The target was a PDZ domain-containing protein from unclassified Syntrophobacteraceae, possibly a single domain of it. Its binding site combined an exposed strand, a hydrophobic patch and a neighbouring loop and helix.

Target sequence: MKHASAKTVLSLLVLGSTIFSTASAQAQARPNLTGWEMDSPYQKLYQPDRYDFFKGTIEDVVEVVPLPGMAVGIALRVRDRDHRLIEVQLGPKAFVDLTAIGLKPGDQVKCMGVFTEIDQRKIFIGAKVKTGEYVQIKLRRTADGVPFWAMTLAELAEFTAEFSLGEDAKAWNPPAFFTTAPNPNYRTERPLRIFDDRTPTAN

The starting design was a 74-residue minibinder with one helix and three strands: DDDDLSEEEKEIIREAKREFKRELREIIEELLKEGENDVVMFSPNLLQDEDGKPVLHGRLFVAGRSFEIVVTPE

The predicted pose of the binder on its target:
């Protein structure tokens, strides 16, 4: 039997501007992501041309089932500057628990994502939530809503290459200009075609 | 936001992001060489440590395995 183990070699470098990195591997049971898949009815509610952001204060952190039959997800109830209470749906509980950020009532946040409707109720699908000086939780790519729990390894590899091409500067800016979108043709004509292609073309 | 960071702080974070991506790509490339192309859960976050300093923290779950990448810029 072939042991398929991913081993990450840790290199410890001690310099004046020291960067420490560690990586480890553990086996775990499959998480429940039912209804949160890339090809789901819920995912279609993320419409990039409705991208928006707002600031507010978290009043509650709740479990939700956005559409019938979906795995339990996590949402924030955020009071905005106009005193409206907005439900910010983050993602499946299995993923949100992975982030381990500990968002709690009283935290002031910037929520970035899209407004949409479920059963005539306005909700916000969160792509990124920022709090404090440095803390940010990424749930989805802002440009197309692709969730970080729904990529293949090949798709993630492609995303990290695009991320290294200067996306860092755009990740800190308002989303009004998506000039760093990795491949506009994939966003407009080929949603989910990557799942049908077992090995993405490198170029 | 991050526009309030000094030039030195921005450079340190940029270097940390490069190291984080390098570690992540090494993991991904190893798994792809083993024939893995399953769906993943990937949590790439910027956090703060106990002293309020930035920490890049990533968790990757794939094929029942989990990986953690922590990069602490100085």
């Amino acid at each position: 039997m072939k042991h398929a183990s991913a081993k990450t070699v840790l290199s410890l470098l001690v310099l004046g501007s020291t960067i420490f990195s560690t990586a480890s591997a553990q086996a775990q049971a499959r998480p429940n992501l039912t209804g949160w898949e890339m090809d789901s009815p819920y995912q279609k509610l993320y419409q990039p041309d409705r991208y928006d952001f707002f600031k507010g204060t978290i009043e509650d952190v709740v479990e939700v089932v956005p559409l019938p039959g979906m795995a339990v997800g996590i949402a924030l109830r955020v009071r905005d500057r106009d005193h409206r209470l907005i439900e910010v749906q983050l993602g499946p509980k299995a993923f949100v628990d992975l982030t381990a950020i500990g968002l709690k009532p009283g935290d002031q946040v910037k929520c970035m994502g899209v407004f949409t409707e479920i059963d005539q109720r306005k909700i916000f699908i969160g792509a990124k939530v920022k709090t404090g000086e440095y803390v940010q939780i990424k749930l989805r790519r802002t440009a197309d809503g692709v969730p970080f729990w729904a990529m293949t390894l090949a798709e993630l590899a492609e995303f990290t290459a695009e991320f290294s091409l200067g996306e860092d500067a755009k990740a800190w800016n308002p989303p009004a200009f998506f000039t760093t979108a990795p491949n506009p043709n994939y966003r407009t004509e080929r949603p989910l075609r990557i799942f049908d292609d077992r090995t993405p073309t490198a170029n | 936001d991050d526009d309030d960071l000094s030039e030195e702080e921005k450079e340190i974070i940029r270097e940390a992001k490069r190291e984080f991506k390098r570690e992540l790509r090494e993991i991904i490339e190893e798994l792809l060489k083993e024939g893995e192309n399953d769906v993943v859960m990937f949590s790439p976050n910027l956090l703060q440590d106990e002293d309020g300093k930035p920490v890049l923290h990533g968790r990757l779950f794939v094929a029942g395995r989990s990986f953690e990448i922590v990069v602490t810029p100085e």

All structures and binding outcomes described here were computed, not measured.

The complex with the binder bearing Lys21Arg/Leu24Asn/Phe61Met was predicted to be much looser than the starting one. On the binder's helix, Lys21 had paired with target Asp168 and Leu24 had rested on target Thr160, while Phe61 in the second strand met target Gln28 and Leu98. No reliable pose emerged to show which change mattered.

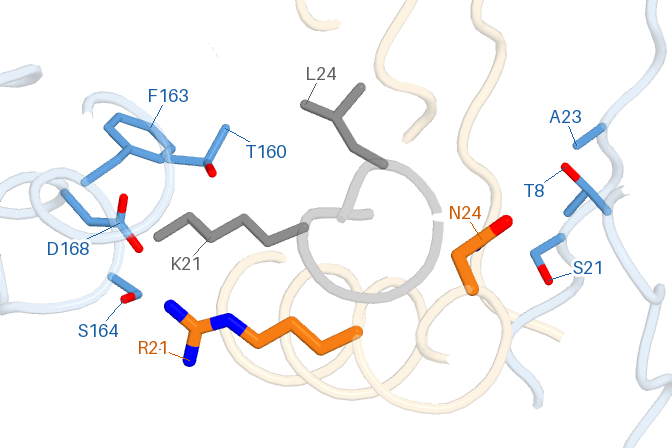
Lys21Arg/Leu24Asn on the earlier pose, with old side chains gray, new ones orange and target residues, including Thr160, Phe163 and Asp168, blue. Here and below, any dashes link polar atoms that lie close in one sampled model; the description keeps to bonds found in a majority of the models.

With Glu19Lys/Asn45Gln/Thr72Ser, binding was expected to be comparable, and the starting sequence remained the working design. Binder positions 19 and 72 let go of target residues 19 to 21, suggesting that those contacts were dispensable. In the binder's first strand, position 45 switched its hydrogen bond from the backbone of target Lys138 to that of Thr99.

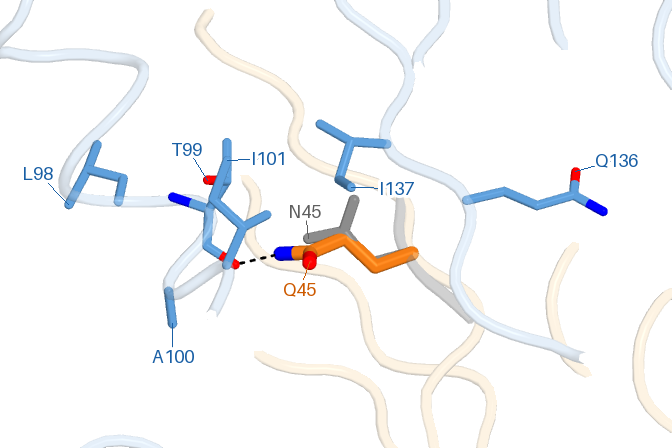
Asn45Gln in the new pose, near target Thr99 and Ile137.

In the predictions, Asn37Leu/Met41Trp appeared to compromise binding severely, leaving no dependable pose. The binder's loop residue Asn37 had hydrogen-bonded to the backbone of target Leu153 and Ala154, which a leucine side chain cannot do. Its first-strand Met41 had sat among target Pro31, Leu33, Phe95 and Trp149, where tryptophan may have been too bulky.

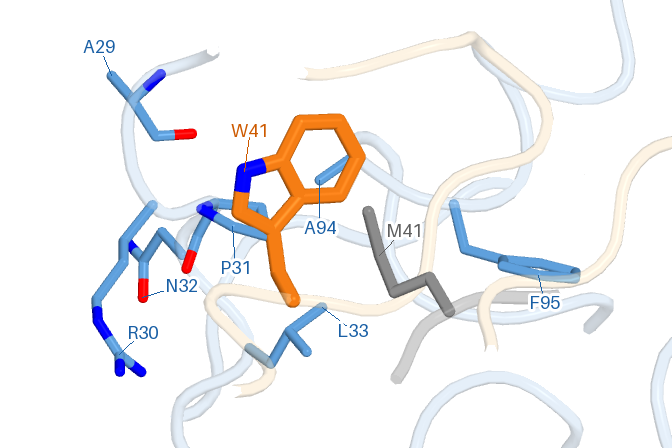
Met41Trp on the earlier pose, near target Pro31, Leu33 and Phe95.

In simulations, the Lys21Arg/Asn37Asp/Met41Glu variant was predicted to bind far less favorably than the working design and could not be placed with confidence. Burying a charge in the hydrophobic patch around binder position 41 was a plausible cost, though the other mutations may have contributed.

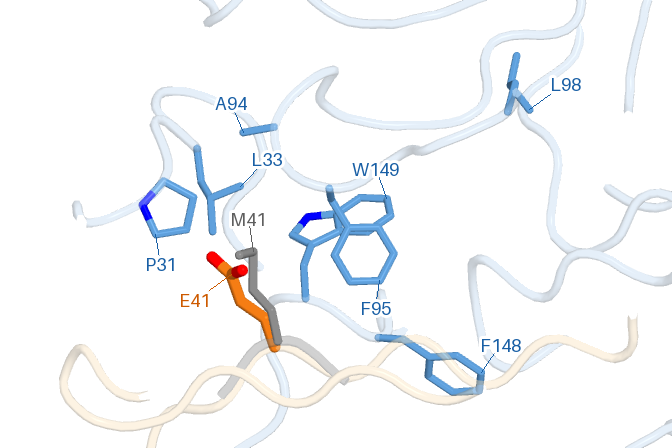
Met41Glu among target Pro31, Phe95 and Trp149.

The binder was changed by Lys21His/Asn45Ile/Arg65Gln, and predicted binding was impaired. Histidine would probably lose the salt bridge to target Asp168, and isoleucine the side-chain hydrogen bond to target Lys138. The binder's third-strand Arg65 had only grazed the target. An uncertain pose left these explanations tentative.

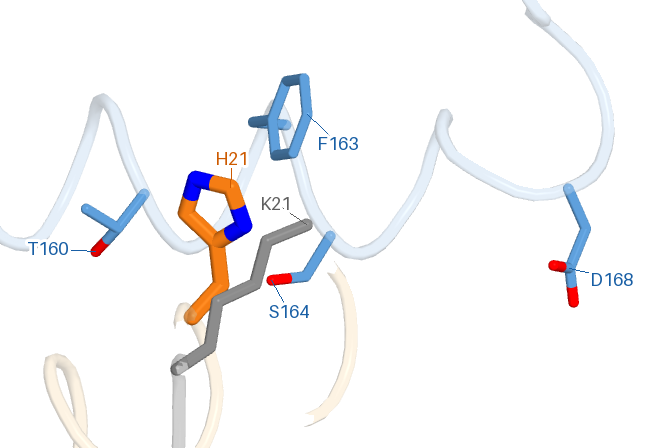
Lys21His near target Phe163 and Asp168.

The model suggested that Asn37Val/Phe61Tyr/Arg65Thr left affinity much lower, with no settled pose. Valine could not reproduce the hydrogen bonds of binder Asn37, and tyrosine added a hydroxyl to a ring that had lain against target Gln28 and Leu98. Either could have hurt.

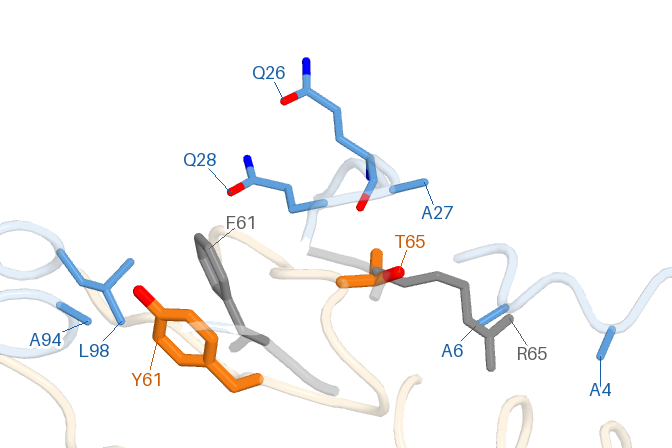
Phe61Tyr/Arg65Thr on the earlier pose, near target Gln26, Gln28 and Leu98.

The complex bearing Asp2Thr/Pro44Leu was predicted to be looser, and its geometry was unresolved. Binder Asp2 had made no lasting contact, whereas Pro44 in the first strand had fitted against target Lys138 and Phe148. Losing that compact, rigid ring seemed the likelier cause.

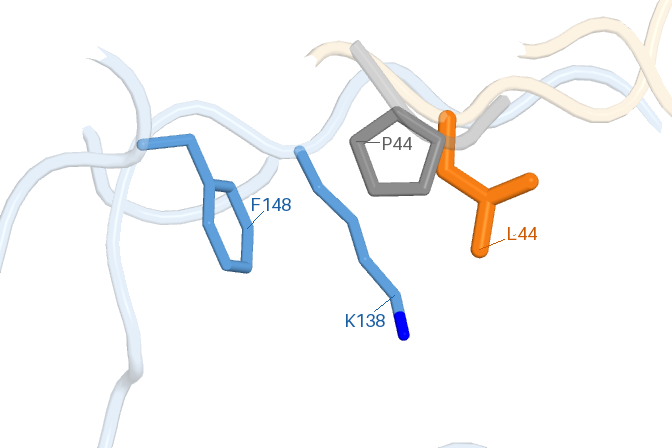
Pro44Leu on the earlier pose, beside target Lys138 and Phe148.

With Glu23Gln/Met41Leu/Gln48Glu, binding was expected to be better, and this became the working design. In a shifted pose, binder Leu41 kept target Pro31, Phe95 and Trp149 and exchanged Leu33 for Leu98. Further along that binder strand, Glu48 added hydrogen bonds to the backbone of target Glu133 and Tyr134, while helix position 23 released target Ser21. Either the new packing or the added bonds could have explained the gain.

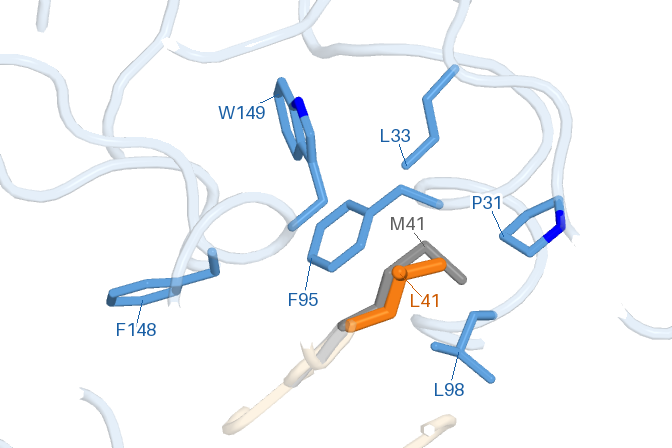
Met41Leu in the new pose, among target Pro31, Phe95, Leu98 and Trp149.

As computed, Leu5Arg/Leu24Thr appeared to weaken binding greatly, and no trustworthy pose remained. Leu5, in the binder's N-terminal loop, had leaned on target Glu133 and Tyr134. Both mutations replaced leucine with something more polar, and threonine may also have destabilized the binder's helix.

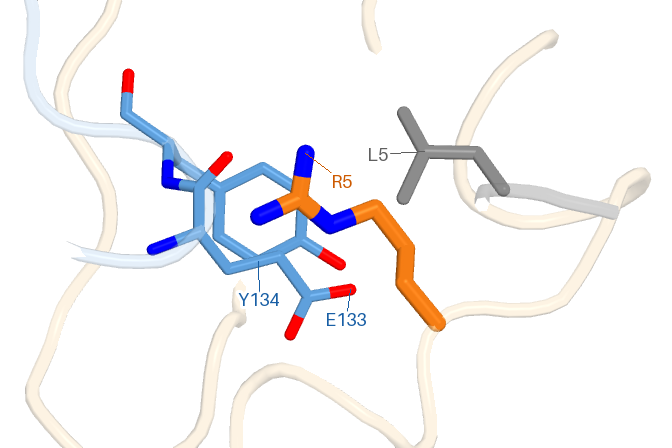
Leu5Arg on the earlier pose, beside target Glu133 and Tyr134.

The simulated Glu9Asp/Ile28Leu/Glu48Arg variant was expected to bind far less favorably than the working design. Binder Glu9 and Glu48 had both hydrogen-bonded to target Tyr134, and the helix residue Ile28 had nestled against target Leu153, Leu156 and Ala157. Reach, branching and charge changed together, and no clear pose helped to separate them.

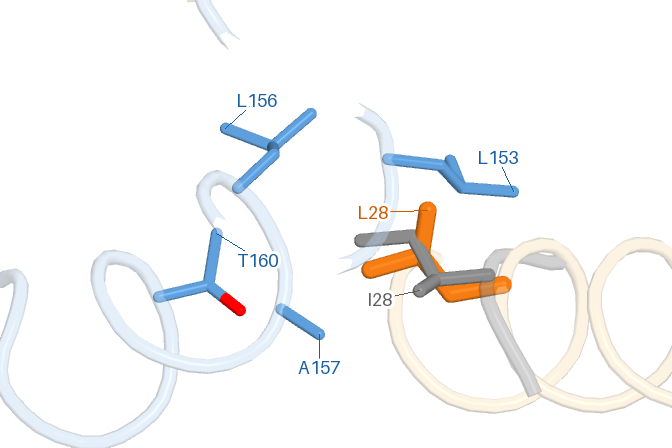
Ile28Leu on the earlier pose, against target Leu153, Leu156 and Ala157.

Leu31Ala/Phe42Asp was followed by a large drop in predicted binding and an indeterminate pose. Alanine shortened a binder side chain that had covered target Leu153. Aspartate put a charge where the first strand had presented a ring to target Leu156, so both mutations probably sacrificed hydrophobic packing.

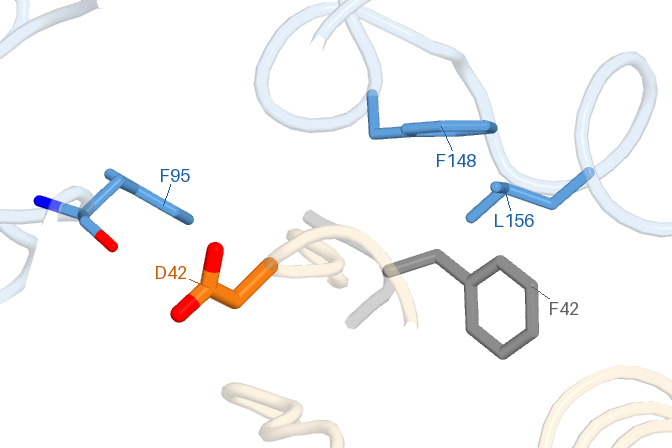
Phe42Asp near target Phe95, Phe148 and Leu156.

Modelling suggested that Val40Tyr/Asn45Leu left affinity far lower, without a credible pose. Binder Val40 had bonded backbone to backbone with target Met151 and tucked against Leu153 and Leu156, perhaps too snugly to admit tyrosine. Leucine also lacked the amide that had linked binder Asn45 to target Thr99 and Lys138.

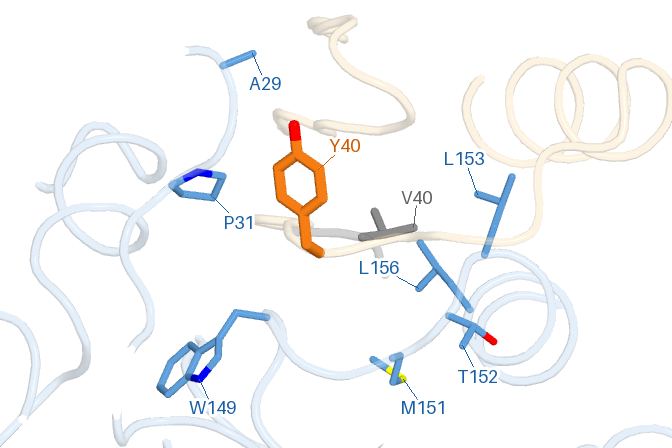
Val40Tyr on the earlier pose, near target Met151, Leu153 and Leu156.

The complex bearing Val70Ile/Glu74Gln was predicted to be tighter, and both mutations were carried forward. As the pose shifted, position 70 in the binder's third strand went from brushing target Leu13 to brushing Ser17, Thr18 and Ile19. The binder's terminal residue had no stable contact in either form. These contacts did not explain the gain.

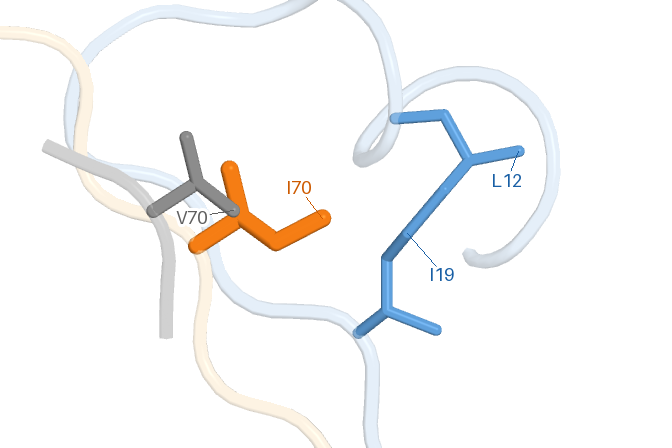
Val70Ile near target Leu12 and Ile19.

With Asn37Asp/Leu41Met/Gln74Glu, binding was expected to be poorer. Binder Asp37 lost the hydrogen bonds to target Leu153 and Ala154, and its neighbour Asp38 lost a backbone bond to the same leucine. Binder Met41 recovered its original contacts, and Glu74 reached target Thr18. The loosened loop was a likely cause, although the two reversions could have contributed.

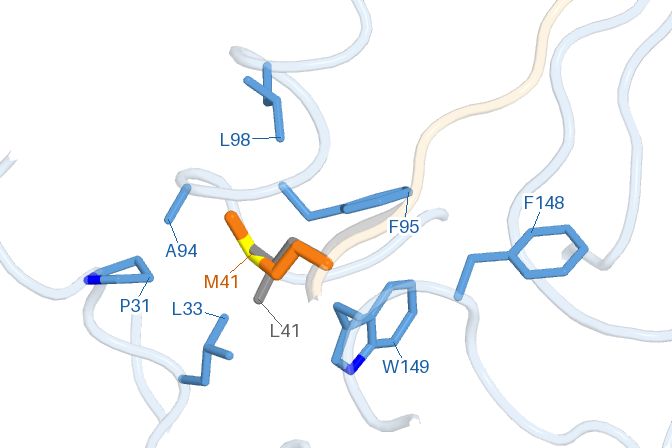
Leu41Met in the new pose, among target Pro31, Leu33, Phe95 and Trp149.

In the calculations, Glu19Gln/Leu32Met/Arg65Gln appeared to compromise binding. Binder positions 19 and 65 had little contact to lose. On the binder's helix, Met32 kept target Leu153 but lost Ala154, and binder Asn37 no longer bonded to that leucine. The branched Leu32 may have helped seat the adjoining loop.

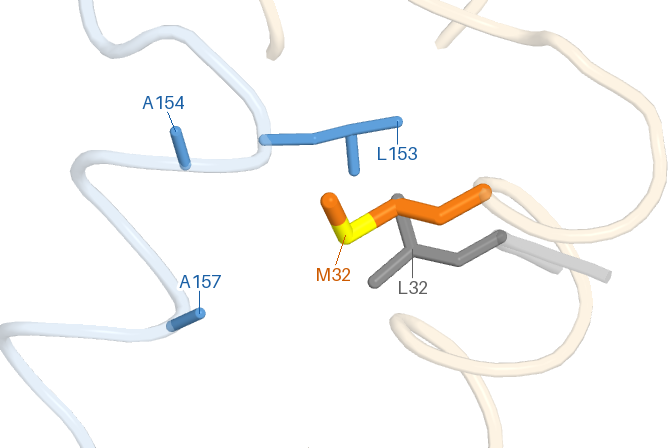
Leu32Met beside target Leu153, Ala154 and Ala157.

In simulations, the Lys21Arg/Glu36Ile/Ser66Thr variant was predicted to bind more favorably, and it became the working design. Binder Ile36 settled against target Leu153, which glutamate had only skimmed, plausibly a better match for that nonpolar side chain. Binder position 21 moved from target Thr160 to Phe163, and position 66 lost a faint contact with target Gln28. Lys21Arg, present in two earlier losses, was therefore tolerable in this setting.

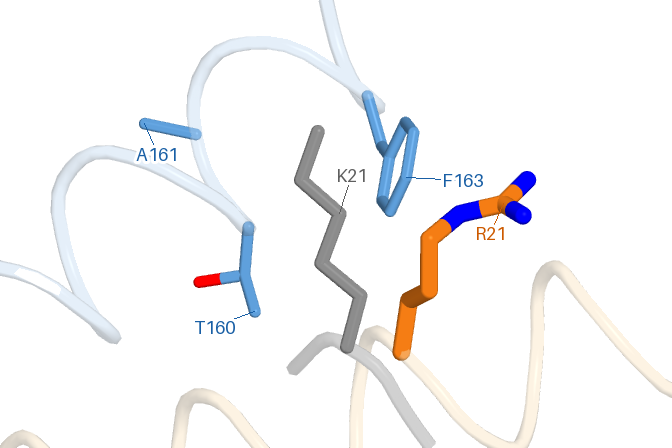
Lys21Arg near target Thr160 and Phe163.

The binder was changed by Val39Arg/Leu56Ile, and predicted binding was enhanced, so both were kept. The binder's loop residue Val39 had simply rested on target Ala150. Arginine hydrogen-bonded to that residue's backbone, lay along target Met151 and Thr152 and formed a salt bridge with Glu155, while its own backbone bonded to target Arg30. Binder position 56 stayed off the interface, making arginine the likelier contributor, though it was never tested alone.

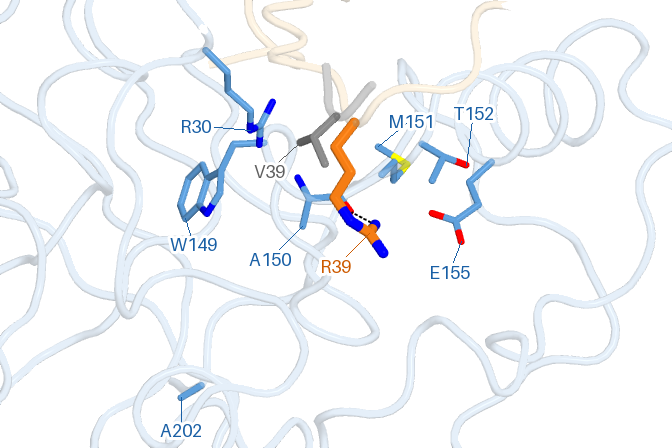
Val39Arg near target Arg30, Ala150, Met151, Thr152 and Glu155.

That last variant was the best overall, with far better predicted binding than the start and a confidently modelled interface. It carried Lys21Arg/Glu23Gln/Glu36Ile/Val39Arg/Met41Leu/Gln48Glu/Leu56Ile/Ser66Thr/Val70Ile/Glu74Gln.

Final sequence: DDDDLSEEEKEIIREAKREFRRQLREIIEELLKEGINDRVLFSPNLLEDEDGKPVIHGRLFVAGRTFEIIVTPQ

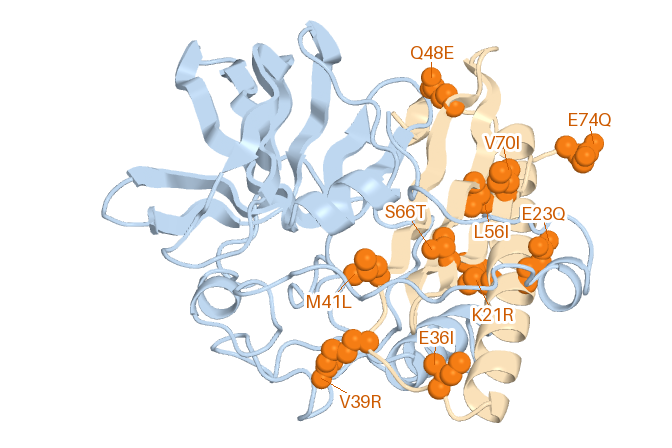
The final complex, with the target pale blue, the binder pale orange and side chains that differ from the start as orange spheres.

The predictions favored a binder whose loop and first strand made backbone bonds to target Leu153, Met151, Phe148 and Gln136. Around target Leu153 and Leu156, they favored nonpolar side chains, supplied by binder Ile28, Leu31, Leu32, Val40 and Phe42. Binder position 41 suited a medium aliphatic residue facing target Phe95 and Trp149, and position 44 a compact proline. The preferred polar anchors on the binder were a neutral amide at 37, arginine at 39 toward target Glu155, and glutamate at 48, which joined binder Leu5 and Glu9 around target Tyr134.

The predictions disfavored replacing binder Asn37, placing large aromatics at 40 or 41, or putting acids at 41 or 42. Contacts with target residues 19 to 21 appeared expendable. Because every variant combined mutations, each of these single-position preferences remained an inference.